# Side-chain swaps in a minibinder against a Clan AA aspartic protease

The target is a Clan AA aspartic protease from Cyanobacteriota.

Target sequence: MIHGVVNLRREATLSLVVGNYSSGQREFINTVIDTGFDGFLSLPSEIITRLGLPWTISNPATLGDGSEVLFDFYTATVIWDGQYREVDIAASETEPLLGMAMLYGYRLQVDNVEGGIVEIKAL

Starting binder: SPDYPPERMKEAKQIVKELEFIAIESVENFDQATKGASPEEALADFSVFADGYLQYLDNTIAEAAAEPGSKRFVRLLKELRAKLKGKFDAHAQ

Backbone model:
């Protein structure tokens, strides 16, 4: 089970550690949960470069407004729900987003007020 | 600047409570994930989380301090930061 919080800007947030275990680089990332994003996690290119994440493919992904955009994808490891998990990273210059692929098989519950609980529980 | 109204102060206290709960639960998740890792790898993962979470609190304090009437909220956040640093340091040994 994982918990996050609704911040002062009314964004549902979740923090996690993203790593490249080949390089030994790790970084704390605060994400905004975006149910309109169908990928796992998006990161700005500066973070991707800093972690040395390996490029995997260029593919379309769906944004919150329903548009399809071509993204470069990378591979990273995250600590998720008490386990190491290998995931795809979409390169995007927005703030880091946590998407529906990450949440697959989980219930997302948001008490939508500042300081409200964000709960992610395996189905 | 006048202090936060009572309803805003309730929200501020709730944010502090949830930030503490998240930190404690995250320590448990890191311990669970790293059970099979070397002590060196486990410490590296925990240290990145601990340092990152304290920096996230510092950013939250800075954002709060920019709001009029935030003095009590900033104090509570600073108290939480100090408490969590002590807990994180003890956990890392």
């Amino acid at each position: 089970m994982i918990h996050g919080v609704v911040n002062l800007r009314r964004e549902a947030t979740l923090s996690l550690v993203v790593g490249n275990y080949s390089s030994g680089q790790r970084e704390f990332i605060n994400t905004v949960i975006d149910t309109g994003f169908d990928g796992f996690l998006s990161l700005p290119s500066e973070i991707i470069t800093r972690l040395g994440l390996p490029w995997t493919i260029s593919n379309p992904a769906t944004l919150g407004d329903g548009s399809e955009v071509l993204f470069d994808f990378y591979t990273a490891t995250v600590i998720w729900d008490g386990q190491y998990r290998e995931v795809d990273i979409a390169a995007s210059e927005t703030e880091p987003l946590l998407g529906m692929a990450m949440l697959y098989g989980y219930r997302l519950q948001v008490d939508n007020v500042e300081g409200g609980i964000v709960e992610i529980k395996a189905l | 600047s006048p202090d936060y109204p009572p309803e805003r102060m309730k929200e501020a206290k709730q944010i502090v409570k949830e930030l503490e709960f998240i930190a404690i639960e995250s320590v448990e998740n890191f311990d669970q994930a790293t059970k099979g890792a070397s002590p060196e790898e486990a410490l590296a993962d925990f240290s990145v989380f601990a340092d990152g979470y304290l920096q996230y609190l510092d950013n939250t304090i800075a954002e709060a301090a920019a709001e009029p009437g935030s003095k009590r909220f900033v104090r509570l956040l600073k108290e939480l930061r100090a408490k969590l640093k002590g807990k994180f340091d003890a956990h890392a040994q």

All structures here are computed, and every effect on binding is a prediction, not a measurement.

## Ile22 to Tyr, Glu25 to Ser and Ala33 to Tyr

Binder Ile22 rests on target His3, Gly4 and Val5, while Glu25 hydrogen-bonds to that histidine. Binder Ala33 shares a backbone hydrogen bond with target Gly82. When these swaps enter the starting design, predicted binding is greatly weakened, so the start remains the working design.

Tyr22 reaches the backbone of target Ser15 but leaves Val5, Ser25 finds no steady partner, and Tyr33 loses the backbone bond. The rings may be too bulky for a close fit, though no swap is isolated.

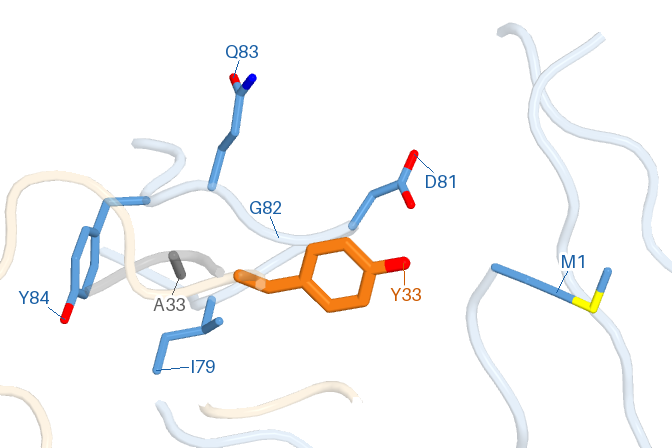
Ala33 to Tyr, with the old side chain gray, the new one orange, and target residues including Asp81, Gly82 and Gln83 blue. Here and below, any dashes link polar atoms that lie close in one sampled model; only those that persist from model to model count as bonds in the text.

## Asp45 to Ser and Tyr56 to Leu

Binder Asp45 forms a salt bridge with target Arg26 and hydrogen bonds with Tyr21 and Tyr84. Binder Tyr56 lies against target Phe28 and Asn30. Where both swaps are made, predicted affinity falls, and they are dropped.

Ser45 merely touches target Arg26, and Leu56 retains only Phe28. The lost polar network is a likely cause, although the leucine may contribute.

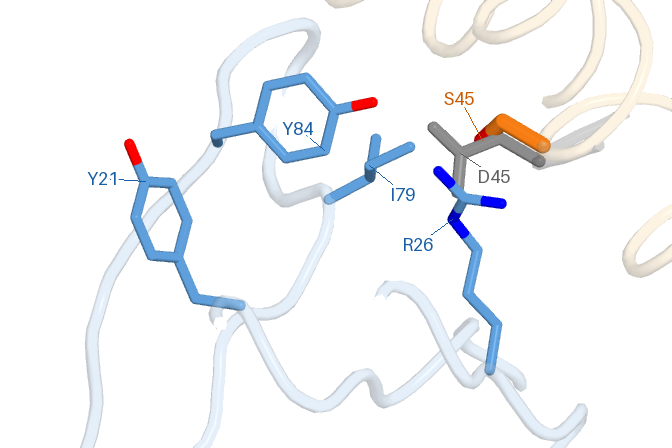
Asp45 to Ser, with target Tyr21, Arg26 and Tyr84.

## Ile15 to Met and Ile22 to Lys

Binder Ile15 touches target Leu8, Glu114 and Gly115, and Ile22 covers target His3 through Val5. Following these swaps, the modelled complex binds about as before, and neither is kept.

Met15 gives up target Glu114, while Lys22 trades target Val5 for a hydrogen bond to Ser15. Their effects could be small or could cancel.

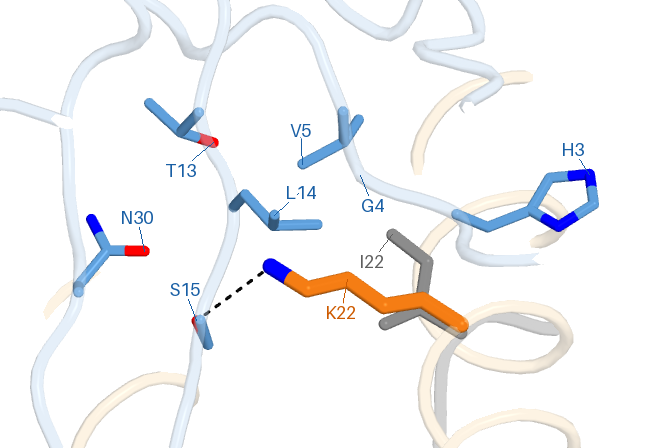
Ile22 to Lys, with target His3, Val5 and Ser15.

## Glu11 to Asn, Glu25 to Ser and Glu63 to Asp

Binder Glu11 sits near the like-charged target Glu114, Glu25 bonds to target His3, and Glu63 forms a salt bridge with target Arg9. This candidate is predicted to bind better and becomes the working design.

Asn11 has no steady contact, Ser25 keeps the histidine bond, and Asp63 loses the bridge, only grazing target Leu8. Binder Asn29 gains a bond to the backbone of target Gly82. Relief of charge repulsion is plausible, but the credit cannot be divided.

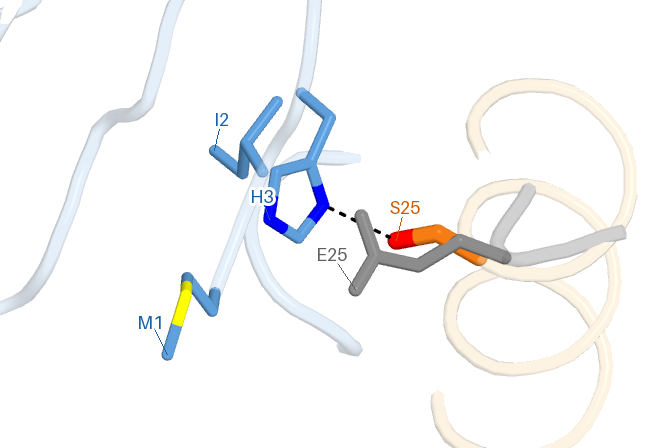
Glu25 to Ser, with target Met1, Ile2 and His3.

## Thr34 to Trp and Gly52 to Trp

Binder Thr34 leans on target Tyr84, and Gly52 just brushes target Phe28. When both become tryptophan, predicted binding is sharply weakened, and the candidate is discarded.

The model cannot place the binder reliably, so contacts offer no explanation. Crowding is possible, especially where glycine had no side chain to accommodate.

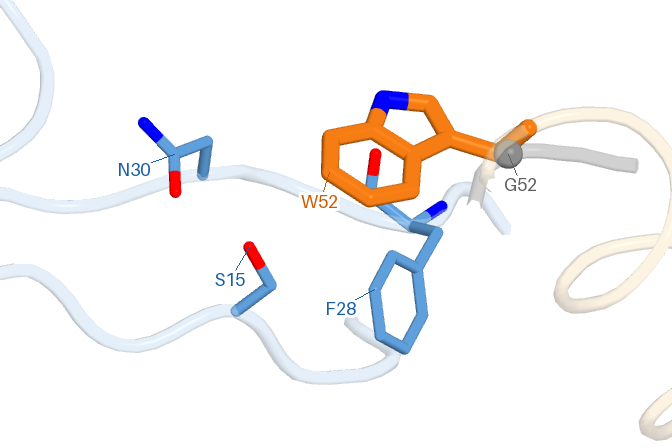
Gly52 to Trp, with target Ser15, Phe28 and Asn30.

## Glu41 to Gln

Binder Glu41, on the second helix, scarcely reaches target Arg26. Where its acid becomes an amide, predicted affinity is preserved, and the working design stands.

Gln41 touches target Tyr21 and hydrogen-bonds to Tyr84. Contacts along the binder's first helix lapse, perhaps offsetting that gain.

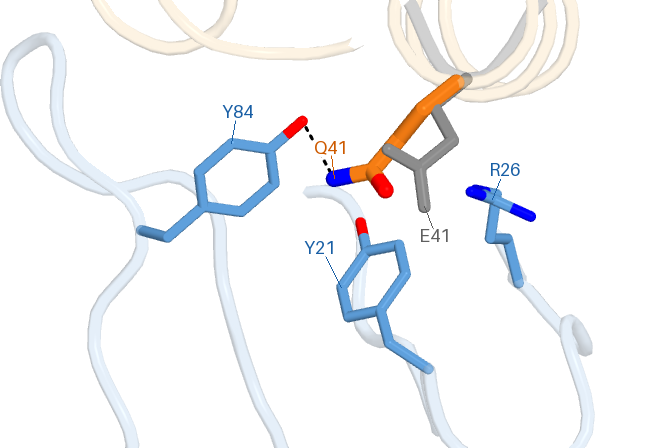
Glu41 to Gln, with target Tyr21, Arg26 and Tyr84.

## Glu18 to Leu and Ala33 to Gly

Binder Glu18 meets target Ile117, and Ala33 nestles against target Gly82 and Gln83. Following the swaps, computed binding is essentially unchanged, and neither is carried forward.

Leu18 still meets target Ile117. Gly33 loses the packing but keeps the hydrogen bond to target Gly82, which needs no side chain and may explain the tolerance.

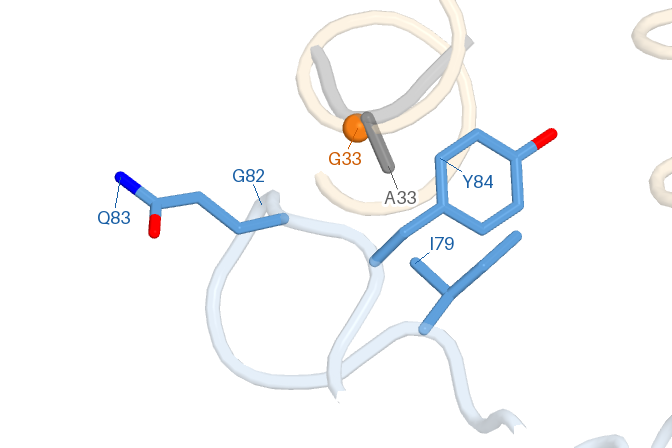
Ala33 to Gly, with target Gly82 and Gln83.

## Ile15 to Met

In the working design, binder Ile15 touches only target Gly115. The methionine candidate is a keeper, with better predicted binding.

Met15 spans target Leu8 and Gly115, and binder Phe73 also settles against that leucine, although some first-helix contacts are lost. The longer, unbranched chain probably reaches this loop more easily. Lys22 may have masked the benefit earlier, though that background differed.

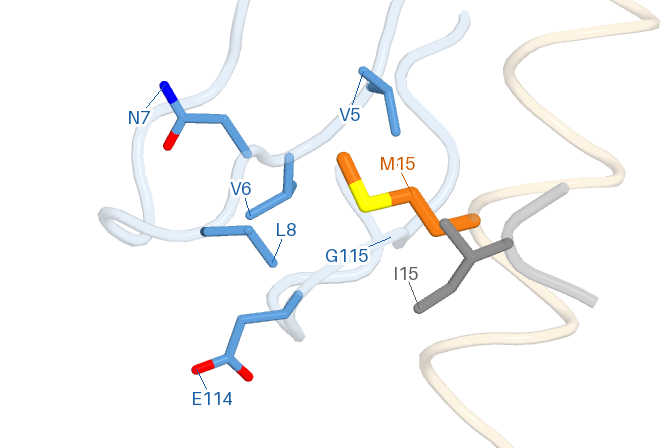
Ile15 to Met, with target Leu8, Glu114 and Gly115.

## Glu18 to Asn and Phe30 to Ile

Binder Glu18 now touches target Val5 and Ile117, while Phe30 lies on target Val17 and Ile79. When these swaps are introduced, predicted binding improves, and both join the working design.

Asn18 hydrogen-bonds to the backbone of target Gly115 and retains Ile117, while Ile30 keeps only target Ile79. Binder Leu19 and Ile22 regain target Val5 and Ile117, respectively. The new bond, a closer fit around the smaller Ile30, or both may be responsible.

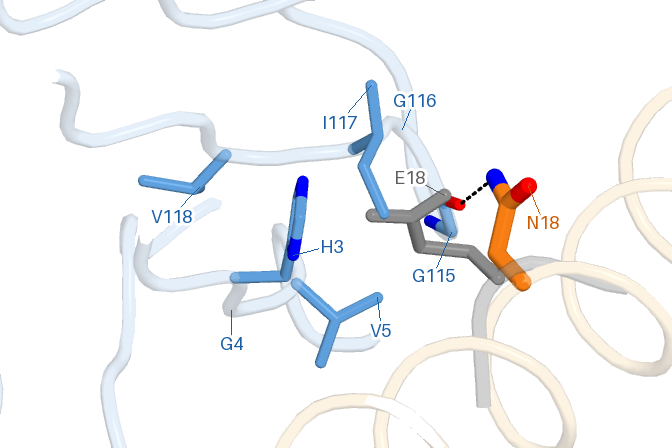
Glu18 to Asn, with target Val5, Gly115 and Ile117.

## Asn18 to Val, Phe21 to Leu and Ser25 to Thr

Binder Asn18 bonds to target Gly115, while Phe21 and Ser25 share target His3. Where all three are swapped, predicted affinity holds level, and the candidate is set aside.

Leu21 and Thr25 preserve the histidine contacts. Val18 touches target Val5 and Ile117, so nonpolar packing may compensate for its missing hydrogen bond.

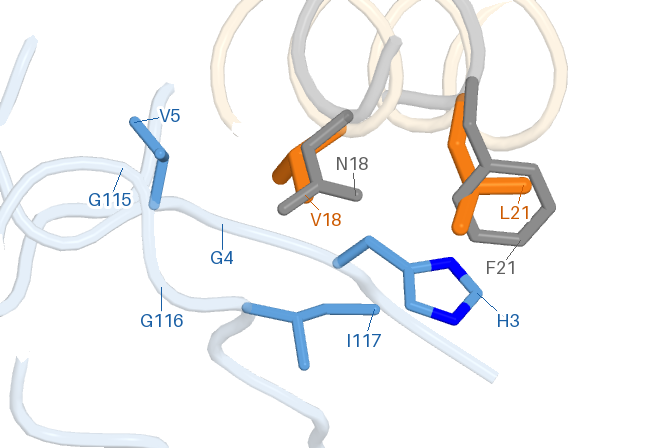
Asn18 to Val and Phe21 to Leu, with target His3, Val5, Gly115 and Ile117.

## Tyr4 to Trp and Asn29 to Gln

Binder Tyr4, in a loop, has no lasting target contact, whereas Asn29 bonds to the backbones of target Met1 and Gly82. Following these swaps, the complex shows similar predicted binding, and neither is adopted.

Trp4 remains unengaged. Gln29 makes both bonds, suggesting that either length of amide fits.

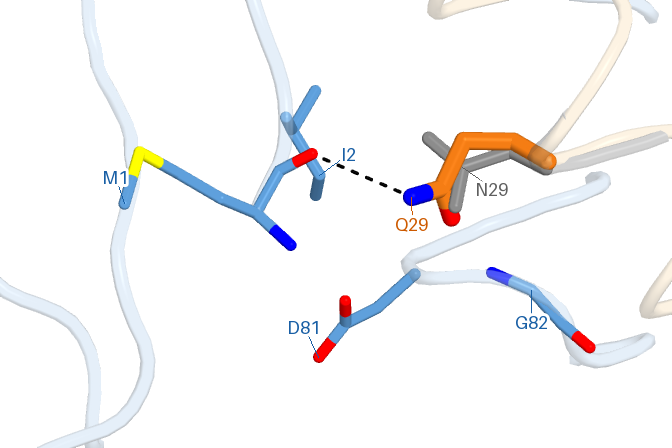
Asn29 to Gln, with target Met1, Asp81 and Gly82.

## Ala33 to Gly

Binder Ala33 still sits against target Gly82 and Gln83. The glycine candidate brings no real predicted gain or loss, so alanine stays.

Again the backbone bond survives while the packing disappears. Tested alone, the methyl group appears dispensable.

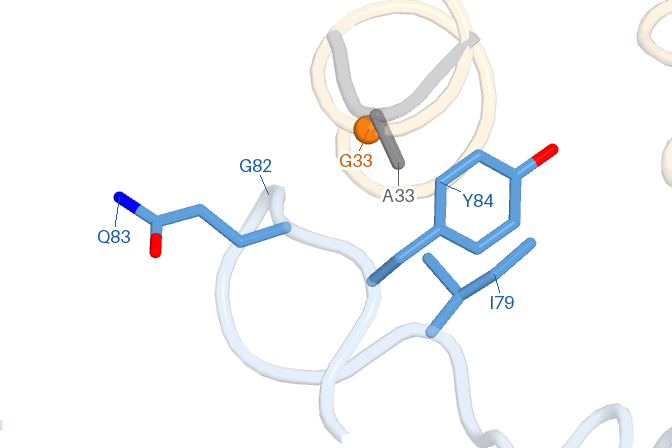
Ala33 to Gly, with target Ile79, Gly82, Gln83 and Tyr84.

## Phe49 to Tyr

Binder Phe49 covers target Val17 and Phe28. When tyrosine is introduced, predicted binding is left essentially unchanged, and phenylalanine is retained.

Tyr49 touches the same pair. The ring probably does the work, since the added hydroxyl finds no hydrogen bond on the target.

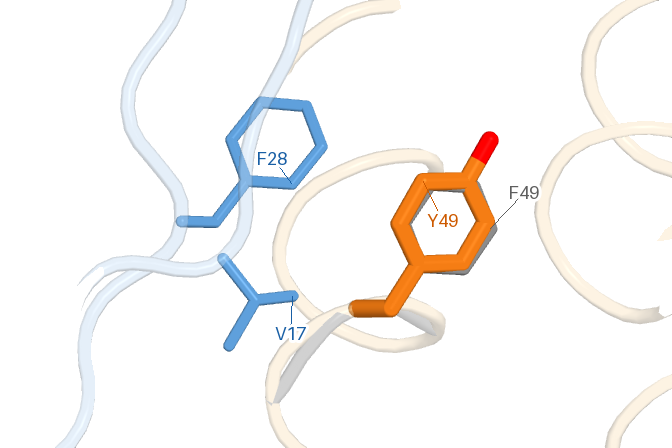
Phe49 to Tyr, with target Val17 and Phe28.

## Asn18 to Gln, Val48 to Leu and Phe49 to Lys

Binder Asn18 bonds to target Gly115, Val48 lies along target Arg26 through Phe28, and Phe49 covers target Val17 and Phe28. Where these swaps are made, predicted affinity drops steeply, and all are rejected.

Gln18 bonds instead to the backbone of target Gly4, and Leu48 adds target Val17. Lys49 keeps the ring's partners and bonds to the backbone of target Ser15. Placing a charge on this nonpolar patch is probably costly despite that bond, though the other swaps may share the blame.

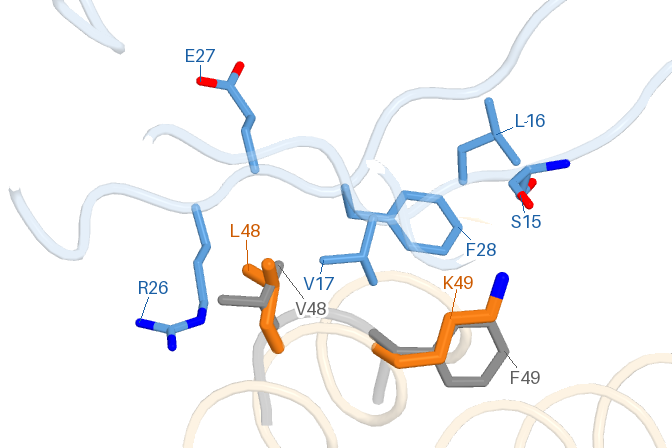
Val48 to Leu and Phe49 to Lys, with target Ser15, Val17 and Phe28.

## Ala44 to Glu and Tyr56 to Gln

Binder Ala44 touches target Arg26, and Tyr56 meets target Phe28 and Asn30. Following these swaps, modelled binding is much the same, and the working design stands.

Glu44 touches the arginine without forming a salt bridge. Gln56 keeps both partners and hydrogen-bonds to target Ser15, so an aromatic ring seems optional here.

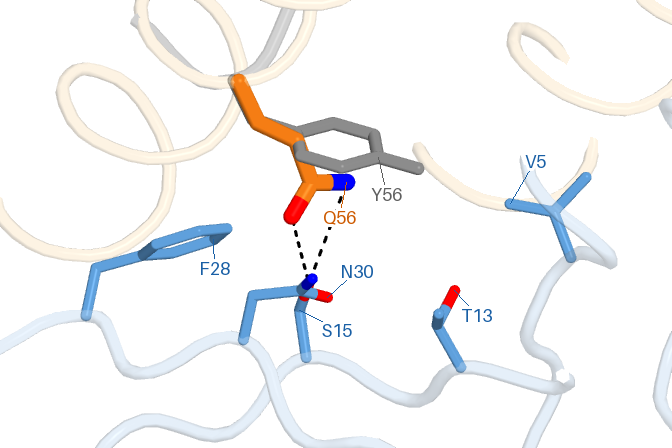
Tyr56 to Gln, with target Ser15, Phe28 and Asn30.

## Ser25 to Glu, Asn29 to Gln and His91 to Lys

Binder Ser25 bonds to target His3, Asn29 links target Met1 and Gly82, and His91 has no steady partner. This candidate is predicted to bind about equally well and is not kept.

Glu25 adds a bond to the backbone of target His3, Gln29 loses the bond to target Gly82, and Lys91 stays unengaged. The gain and loss may balance.

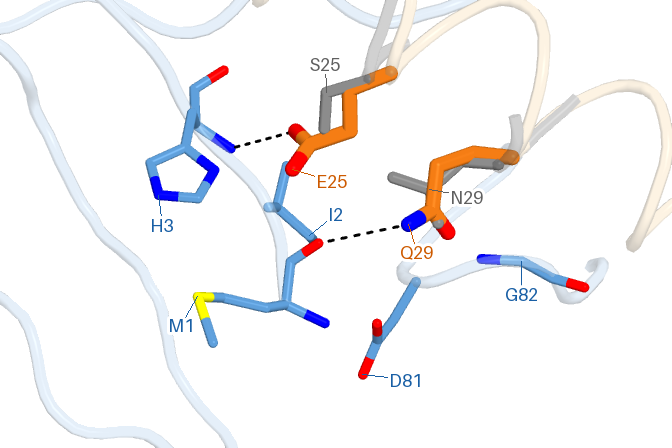
Asn29 to Gln and Ser25 to Glu, with target Met1, His3 and Gly82.

## The final design

The best design carries Glu11 to Asn, Ile15 to Met, Glu18 to Asn, Glu25 to Ser, Phe30 to Ile and Glu63 to Asp. It is predicted to bind far better than the start, with a confidently modelled interface.

Final binder: SPDYPPERMKNAKQMVKNLEFIAISSVENIDQATKGASPEEALADFSVFADGYLQYLDNTIADAAAEPGSKRFVRLLKELRAKLKGKFDAHAQ

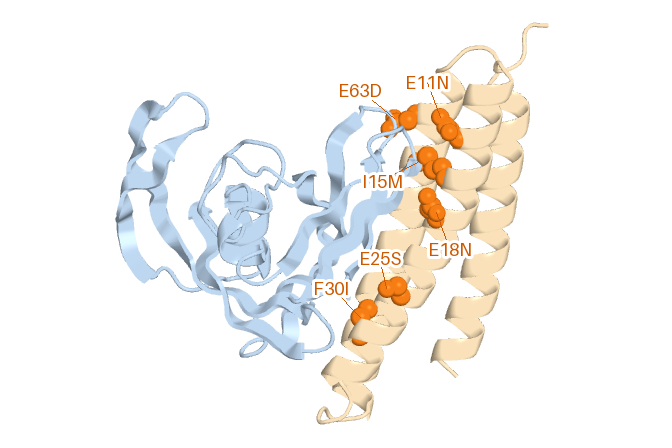
The final complex, with the target pale blue, the binder pale orange and side chains that differ from the start as orange spheres.

## What this target wants from a binder

On the binder's first helix, the predictions favor methionine at 15 against target Leu8, the only gain traced to a single swap. They also favor isoleucine at 22 over target His3 through Val5, a hydrogen-bonding side chain at 25, and an amide at 29 for the target's backbone. A small residue at 33 preserves the bond to target Gly82. Asn18 and Ile30 are favored as a pair, and a neutral residue at 11 may help near target Glu114.

On the second helix, the predictions favor Asp45 among target Tyr21, Arg26 and Tyr84, with Val48 and an aromatic ring at 49 against target Phe28. They disfavor candidates that remove the acid at 45, put lysine at 49, or add large rings at 22 and 33 or at 34 and 52, though each warning comes from combined swaps.